The surface this nanobody covered was a stretch of beta strands with exposed hydrophobic and polar side chains, bordered by a loop rich in proline and acidic residues. It belonged to a DUF6292 domain-containing protein from Pseudonocardiaceae.

Target: MEHPEPDARTLERGLAEYVRAVAAAVGVPVESTTVEISDTATAYLGLPRRWLDRPDHDVMLVWSEQRGWSLAVETDPADDPVVIARQGGGDLVPPPGTVARFVADAVAGHHTGQESAGPAPLGTRRSLADRLEPYLHHSQ

Starting nanobody: QVQLVESGGGLVQAGGSLRLSCAASGSTSIFLQGGWYRQAPGKQRELVAAITLLGRTAYADSVKGRFTLSRDNAKNTVYLQMNSLKPEDTAVYYCNVKDFGDYWGQGTQVTVSS

Predicted structure:
Amino acid sequence: MEHPEPDARTLERGLAEYVRAVAAAVGVPVESTTVEISDTATAYLGLPRRWLDRPDHDVMLVWSEQRGWSLAVETDPADDPVVIARQGGGDLVPPPGTVARFVADAVAGHHTGQESAGPAPLGTRRSLADRLEPYLHHSQ
Amino acid sequence: QVQLVESGGGLVQAGGSLRLSCAASGSTSIFLQGGWYRQAPGKQRELVAAITLLGRTAYADSVKGRFTLSRDNAKNTVYLQMNSLKPEDTAVYYCNVKDFGDYWGQGTQVTVSS
Repeated sequence: MEHPEPDARTLERGLAEYVRAVAAAVGVPVESTTVEISDTATAYLGLPRRWLDRPDHDVMLVWSEQRGWSLAVETDPADDPVVIARQGGGDLVPPPGTVARFVADAVAGHHTGQESAGPAPLGTRRSLADRLEPYLHHSQ
Repeated sequence: QVQLVESGGGLVQAGGSLRLSCAASGSTSIFLQGGWYRQAPGKQRELVAAITLLGRTAYADSVKGRFTLSRDNAKNTVYLQMNSLKPEDTAVYYCNVKDFGDYWGQGTQVTVSS
């Protein structure tokens, strides 16, 4: 079967639509989202500080094709950032509702244990493109 | 493994400008913070400028108003625009990137002649 490699533009559109769906499920405006395609695919969403009782620090939900979703706190630029929790499991592109539950659990204080990094990433851009394809169907 | 490629250093006359670049590459390209430190002979390494993923910046008092840090996330690159350079800015400038790990460039020499 001949299957052309997805171009970066199509991959970026799919990721953007996936991240928009995640933003909606999590309950943050799409304006707080960013996606980027370079050597790796990455994304982030800004979260309200009050959700994690962090009045002095910005809170964000970060994704990469190598590590999946993580919850992080921006500290002073001169200091190290802090990773609060990593979304586990083997699904690098979980349903938006699964990501929303991960965030809700952290907000409710269920992130008190150290969470290990999940299994290894999907490994190919083709696999990522396949997981993102459903999101291309309903772009608005 | 993140790899940092620095460029833009060199010799410049006092009052001149240089633009340093630090491109991050490797299996993880998103970074939570990026910045520049410098070390002059006989001195400790000091922060020059840092920028977070969300664009917040910090600058050493000695460079405020003269240096501007920016990032281009699409290119995984952090830039330091250095204007109104002074001989006391002479140092080795090191790129630093924080991405669940702490990564440093090899350093680039900036020499400001009077």

All structures and binding changes here were computed, not measured. Numbering is sequential along each chain, with no antibody scheme. Every swap was in the binder, and each step was compared with the parent sequence, meaning the best design up to that point.

Step 1 combined p.Thr28Asn, p.Thr52Pro, p.Leu53Gln and p.Phe100Met, and modelled binding moved sharply downward. No reliable pose emerged. In the parent's CDR2, Thr52 had hydrogen-bonded to target Glu74, while Leu53 lay against target Tyr44 and Met60. Proline removed the hydroxyl and glutamine made a greasy side chain polar, so either could have hurt.

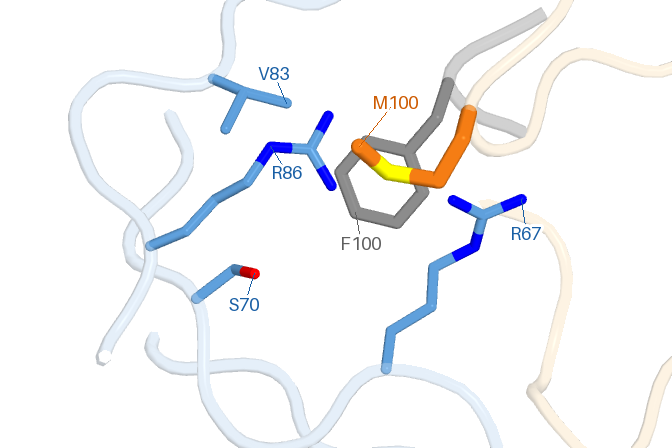
p.Phe100Met overlaid on the parent pose, with the old side chain gray, the new one orange, and target Arg67, Ser70, Val83 and Arg86 blue. The close-ups each come from a single predicted structure, whose polar contacts are dashed; the description keeps to bonds found in a majority of the models.

In step 2, the p.Ser27Arg, p.Ile30Leu, p.Thr52Asn and p.Ala58Gly variant was impaired in predicted binding. It could not be placed with confidence. Binder Thr52 and Ala58 had both rested on target Pro77, so a looser fit around that ring was one possible cause.

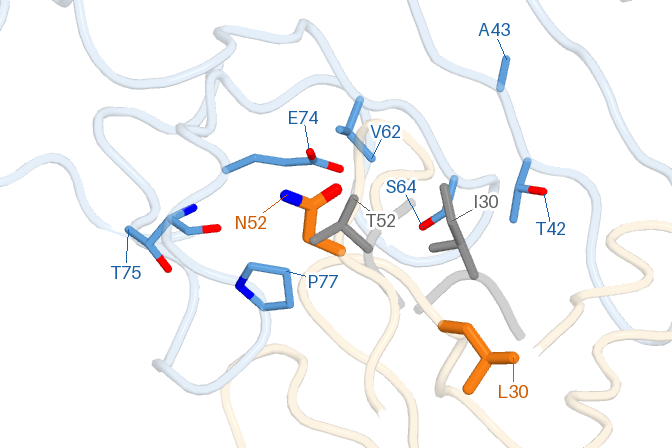
p.Thr52Asn and p.Ile30Leu overlaid on the parent pose, near target Thr42, Val62, Glu74 and Pro77.

Step 3, with p.Gly26Asn, p.Gln33Lys, p.Ala50Leu and p.Phe100Ser, had essentially no effect on computed binding. The pose shifted. In CDR1, Lys33 kept glutamine's hydrogen bond to the target's Asp79 backbone and added bonds to its Thr75 and the backbone of Asp76 and Pro77. Binder Leu50 reached target Ala78, but Ser100 in CDR3 gave up the phenyl ring's packing against target Arg67, Ser70 and Val83. Gains and losses may have cancelled, and the parent stayed.

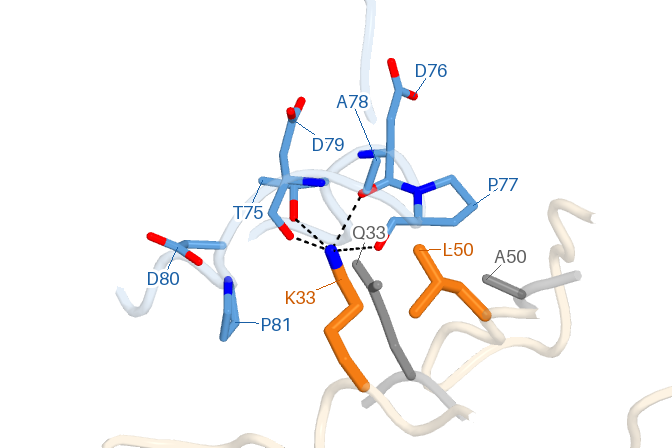
p.Gln33Lys and p.Ala50Leu beside the target loop from Thr75 to Pro81.

Introducing p.Ser29Phe, p.Ile30Gly, p.Gln33Arg and p.Leu54Phe in step 4 greatly lowered predicted affinity. With no trustworthy pose, only the old contacts offered clues. Glycine removed the side chain that had touched target Thr42, and a rigid ring may have fitted poorly where binder Leu54 sat among target Tyr44, Asp58, Met60 and Glu74.

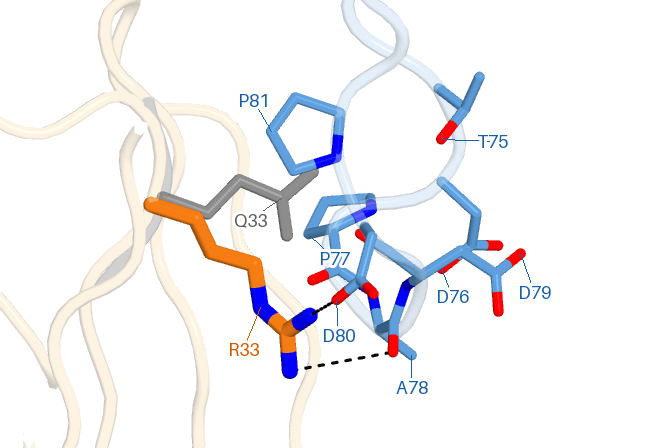
p.Gln33Arg with target residues Thr75 through Pro81.

After p.Thr28Ser and p.Leu53Ser in step 5, binding fell steeply in the model, and the pose was uncertain. Binder Thr28 had only grazed the target, so the likelier cause was the loss of Leu53's hydrophobic cover over target Tyr44 and Met60, which a small polar serine could hardly replace.

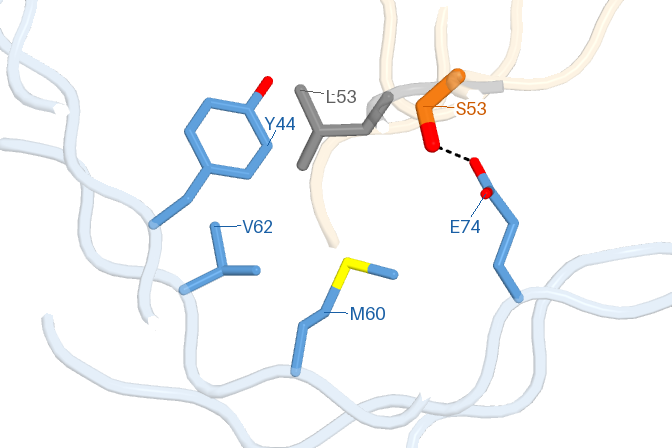
p.Leu53Ser near target Tyr44, Met60, Val62 and Glu74.

In step 6, the p.Gly26Tyr and p.Ser29Trp variant was about unchanged in predicted binding and was not kept. Both CDR1 positions had been at the fringe of the interface. Trp29 now leaned on target Arg67, but Tyr26 found no lasting partner, and binder Leu53 lost its backbone hydrogen bond to target Glu74.

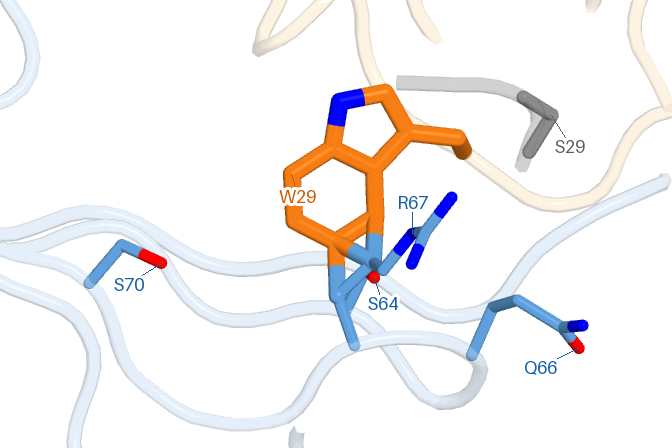
p.Ser29Trp near target Ser64, Gln66, Arg67 and Ser70, with the parent overlaid on the new pose.

Step 7 brought p.Ser29Lys, p.Leu32Gly, p.Gln33Gly and p.Phe100Leu, which severely weakened computed binding. No convincing complex formed. Binder Leu32 and Gln33 had lain against target Pro81 and Pro77, respectively. Adjacent glycines removed those side chains and probably made CDR1 floppier too.

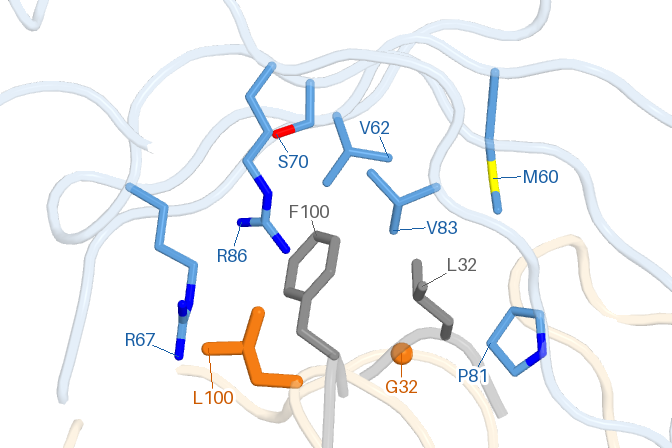
p.Phe100Leu and p.Leu32Gly overlaid on the parent pose, near target Arg67, Ser70, Pro81 and Val83.

Putting p.Gln33Thr and p.Phe100Leu into the binder in step 8 lowered its expected affinity and left its placement unresolved. Short, branched threonine may have missed the target's Asp79 backbone, while leucine lacked the flat face that phenylalanine had offered to target Arg67 and Val83.

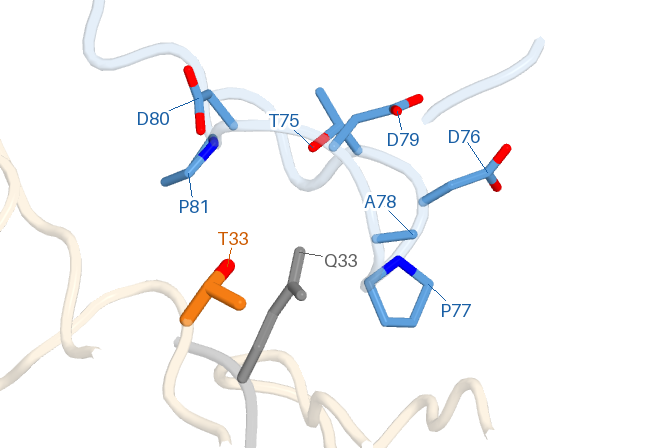
p.Gln33Thr alongside the target's Thr75 to Pro81 loop.

With p.Gly26Tyr, p.Gln33Trp, p.Leu54Ile and p.Ala58Ile in step 9, modelled binding dropped a long way. There was no dependable pose to inspect. Binder Gln33 and Ala58 had both contacted target Pro77, so their bulkier replacements might have crowded that loop.

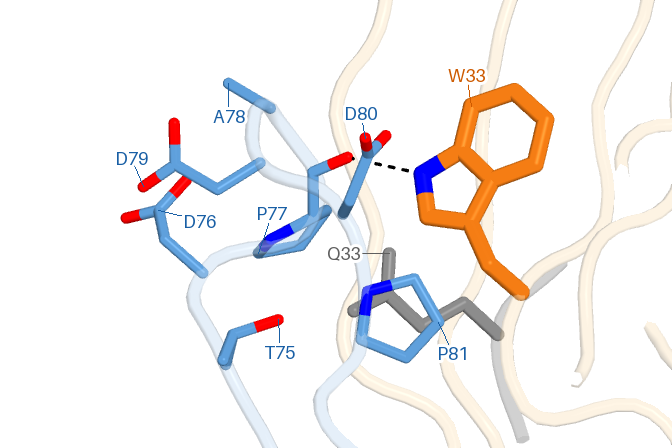
p.Gln33Trp with the target loop around Pro77 and Asp79.

The step 10 variant, p.Ser29Ala with p.Phe100Glu, was roughly level in predicted binding. Binder Ala29 stayed peripheral. Glu100 retained contact with target Val83 and formed salt bridges with target Arg67 and Arg86. Charge pairing seemed to make up for the lost ring, though no more, perhaps because charged groups pay to shed water. The starting design remained the parent sequence.

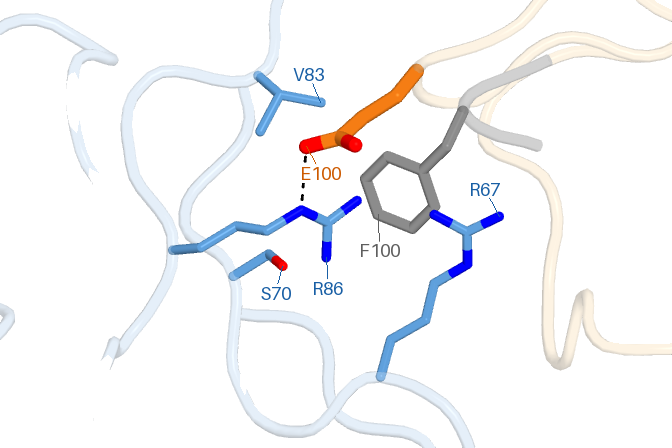
p.Phe100Glu among target Arg67, Ser70, Val83 and Arg86.

In step 11, p.Ser29Gly and p.Gln33Asn improved computed binding, and both were carried forward. Where Gln33 had hydrogen-bonded to the target backbone at Asp79, Asn33 also did so at Asp76 and Pro77, suggesting that an amide one carbon shorter suited this loop. Gly29 only skimmed the target but may have let CDR1 settle differently. Binder Arg56 also gained a salt bridge to target Asp76, and the binder's Thr28 backbone bonded to target Arg67. Neither swap could claim the gain alone.

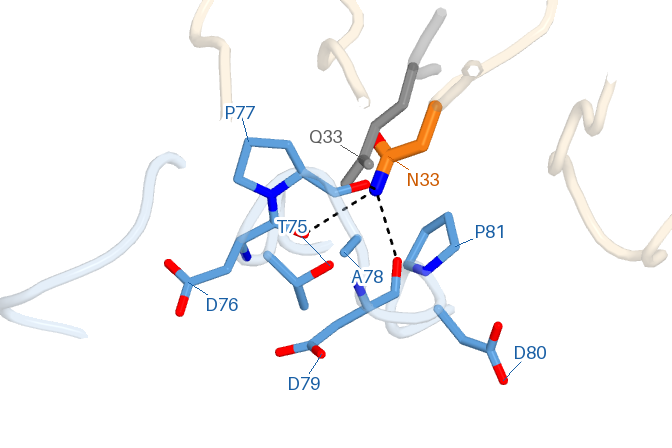
p.Gln33Asn beside the target loop containing Asp76, Pro77 and Asp79.

Adding p.Ser27Gly and p.Leu32Ile to that new parent in step 12 lowered its predicted affinity. Binder position 27 still brushed target Gln66, and Ile32 met target Pro81 as leucine had, so the contacts did not explain the drop.

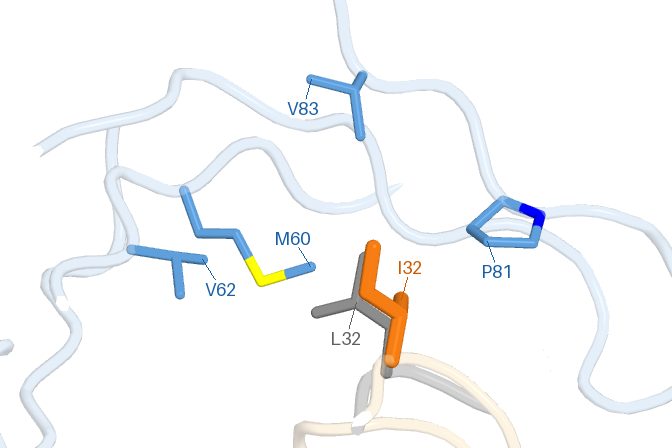
p.Leu32Ile near target Met60, Val62, Pro81 and Val83.

After p.Ile30Val, p.Phe31Ile, p.Gly34Ala and p.Phe100Tyr in step 13, modelled binding moved strongly upward, and all four joined the parent sequence. Tyr100 preserved the ring's packing against target Arg67, Ser70, Val83 and Arg86 and added a hydrogen bond to Ser70, a natural partner for a hydroxyl. Val30 held on to target Thr42 and picked up Val62. Binder positions 31 and 34 made no persistent target contact before or after, so any contribution from them was presumably indirect.

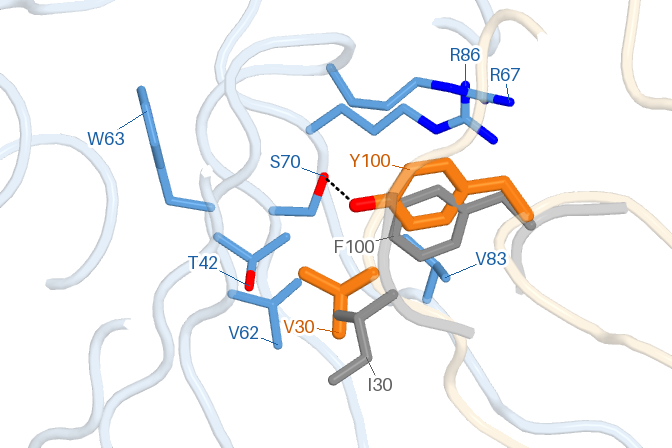
p.Phe100Tyr and p.Ile30Val with target Thr42, Val62, Arg67, Ser70, Val83 and Arg86.

In step 14, the p.Thr28Ile and p.Gly101Asp variant was improved in predicted binding and became the parent. Direct contacts explained little: Ile28 remained marginal, and Asp101, like the glycine before it, had no stable target partner. Elsewhere, binder Tyr103 gained a hydrogen bond to target Arg67 and binder Lys98 lost packing against target Asp80, hinting at a small adjustment of CDR3.

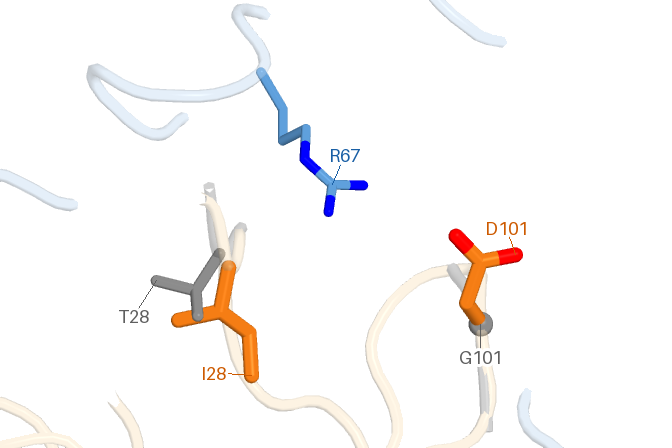
p.Thr28Ile and p.Gly101Asp with target Arg67.

Step 15 combined p.Ser27Tyr, p.Thr57Val, p.Lys98Ser and p.Tyr100Glu, which had little net effect on computed binding and were not kept. Tyr27 settled against target Gln66, while Val57 stayed at the edge of target Pro77. Glu100 still hydrogen-bonded to target Ser70 and paired with Arg86, but Ser98 gave up lysine's salt bridge to target Asp80, and binder Leu54 came off target Tyr44. These trades appeared to balance.

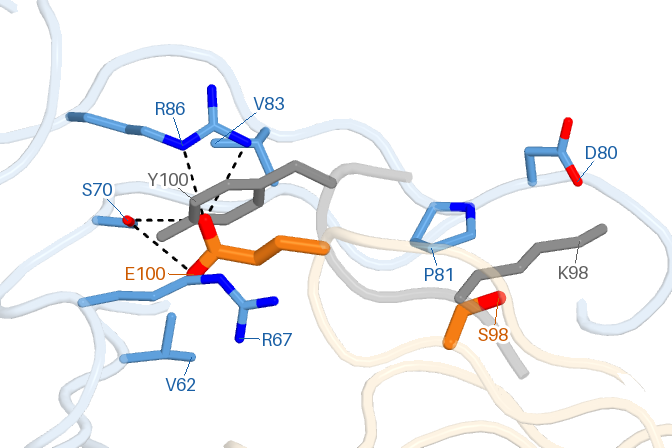
p.Tyr100Glu and p.Lys98Ser near target Arg67, Ser70, Asp80, Pro81 and Arg86.

The best design overall came from step 14. It carried p.Thr28Ile, p.Ser29Gly, p.Ile30Val, p.Phe31Ile, p.Gln33Asn, p.Gly34Ala, p.Phe100Tyr and p.Gly101Asp, had a confidently modelled interface, and was predicted to bind far better than the start.

Final nanobody: QVQLVESGGGLVQAGGSLRLSCAASGSIGVILNAGWYRQAPGKQRELVAAITLLGRTAYADSVKGRFTLSRDNAKNTVYLQMNSLKPEDTAVYYCNVKDYDDYWGQGTQVTVSS

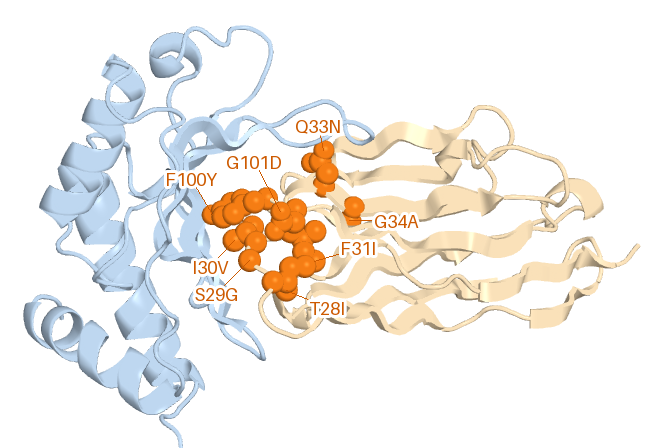
The whole final complex, with the target pale blue, the binder pale orange and side chains that differ from the start as orange spheres.

Since swaps always came in groups, the preferences at single positions are inferences. On the target's strands, the predictions favored aliphatic cover: binder Leu53 and Leu54 over Tyr44 and Met60, and binder Val30 over Thr42 and Val62. Along the target's acidic loop, they favored a compact amide at binder position 33 for the backbone, binder Thr52 for Glu74 and Pro77, binder Leu32 for Pro81, and positive partners such as binder Arg56 and Lys98. At binder position 100, they favored tyrosine, which both packed and hydrogen-bonded, although glutamate and serine each appeared in variants that held level.

The predictions argued against polar replacements for binder Leu53, changes to its Leu32, Thr52 or Leu54, and glycine in place of packing side chains. Arginine, threonine or tryptophan at binder position 33, and leucine or methionine at 100, appeared only in variants predicted to bind worse.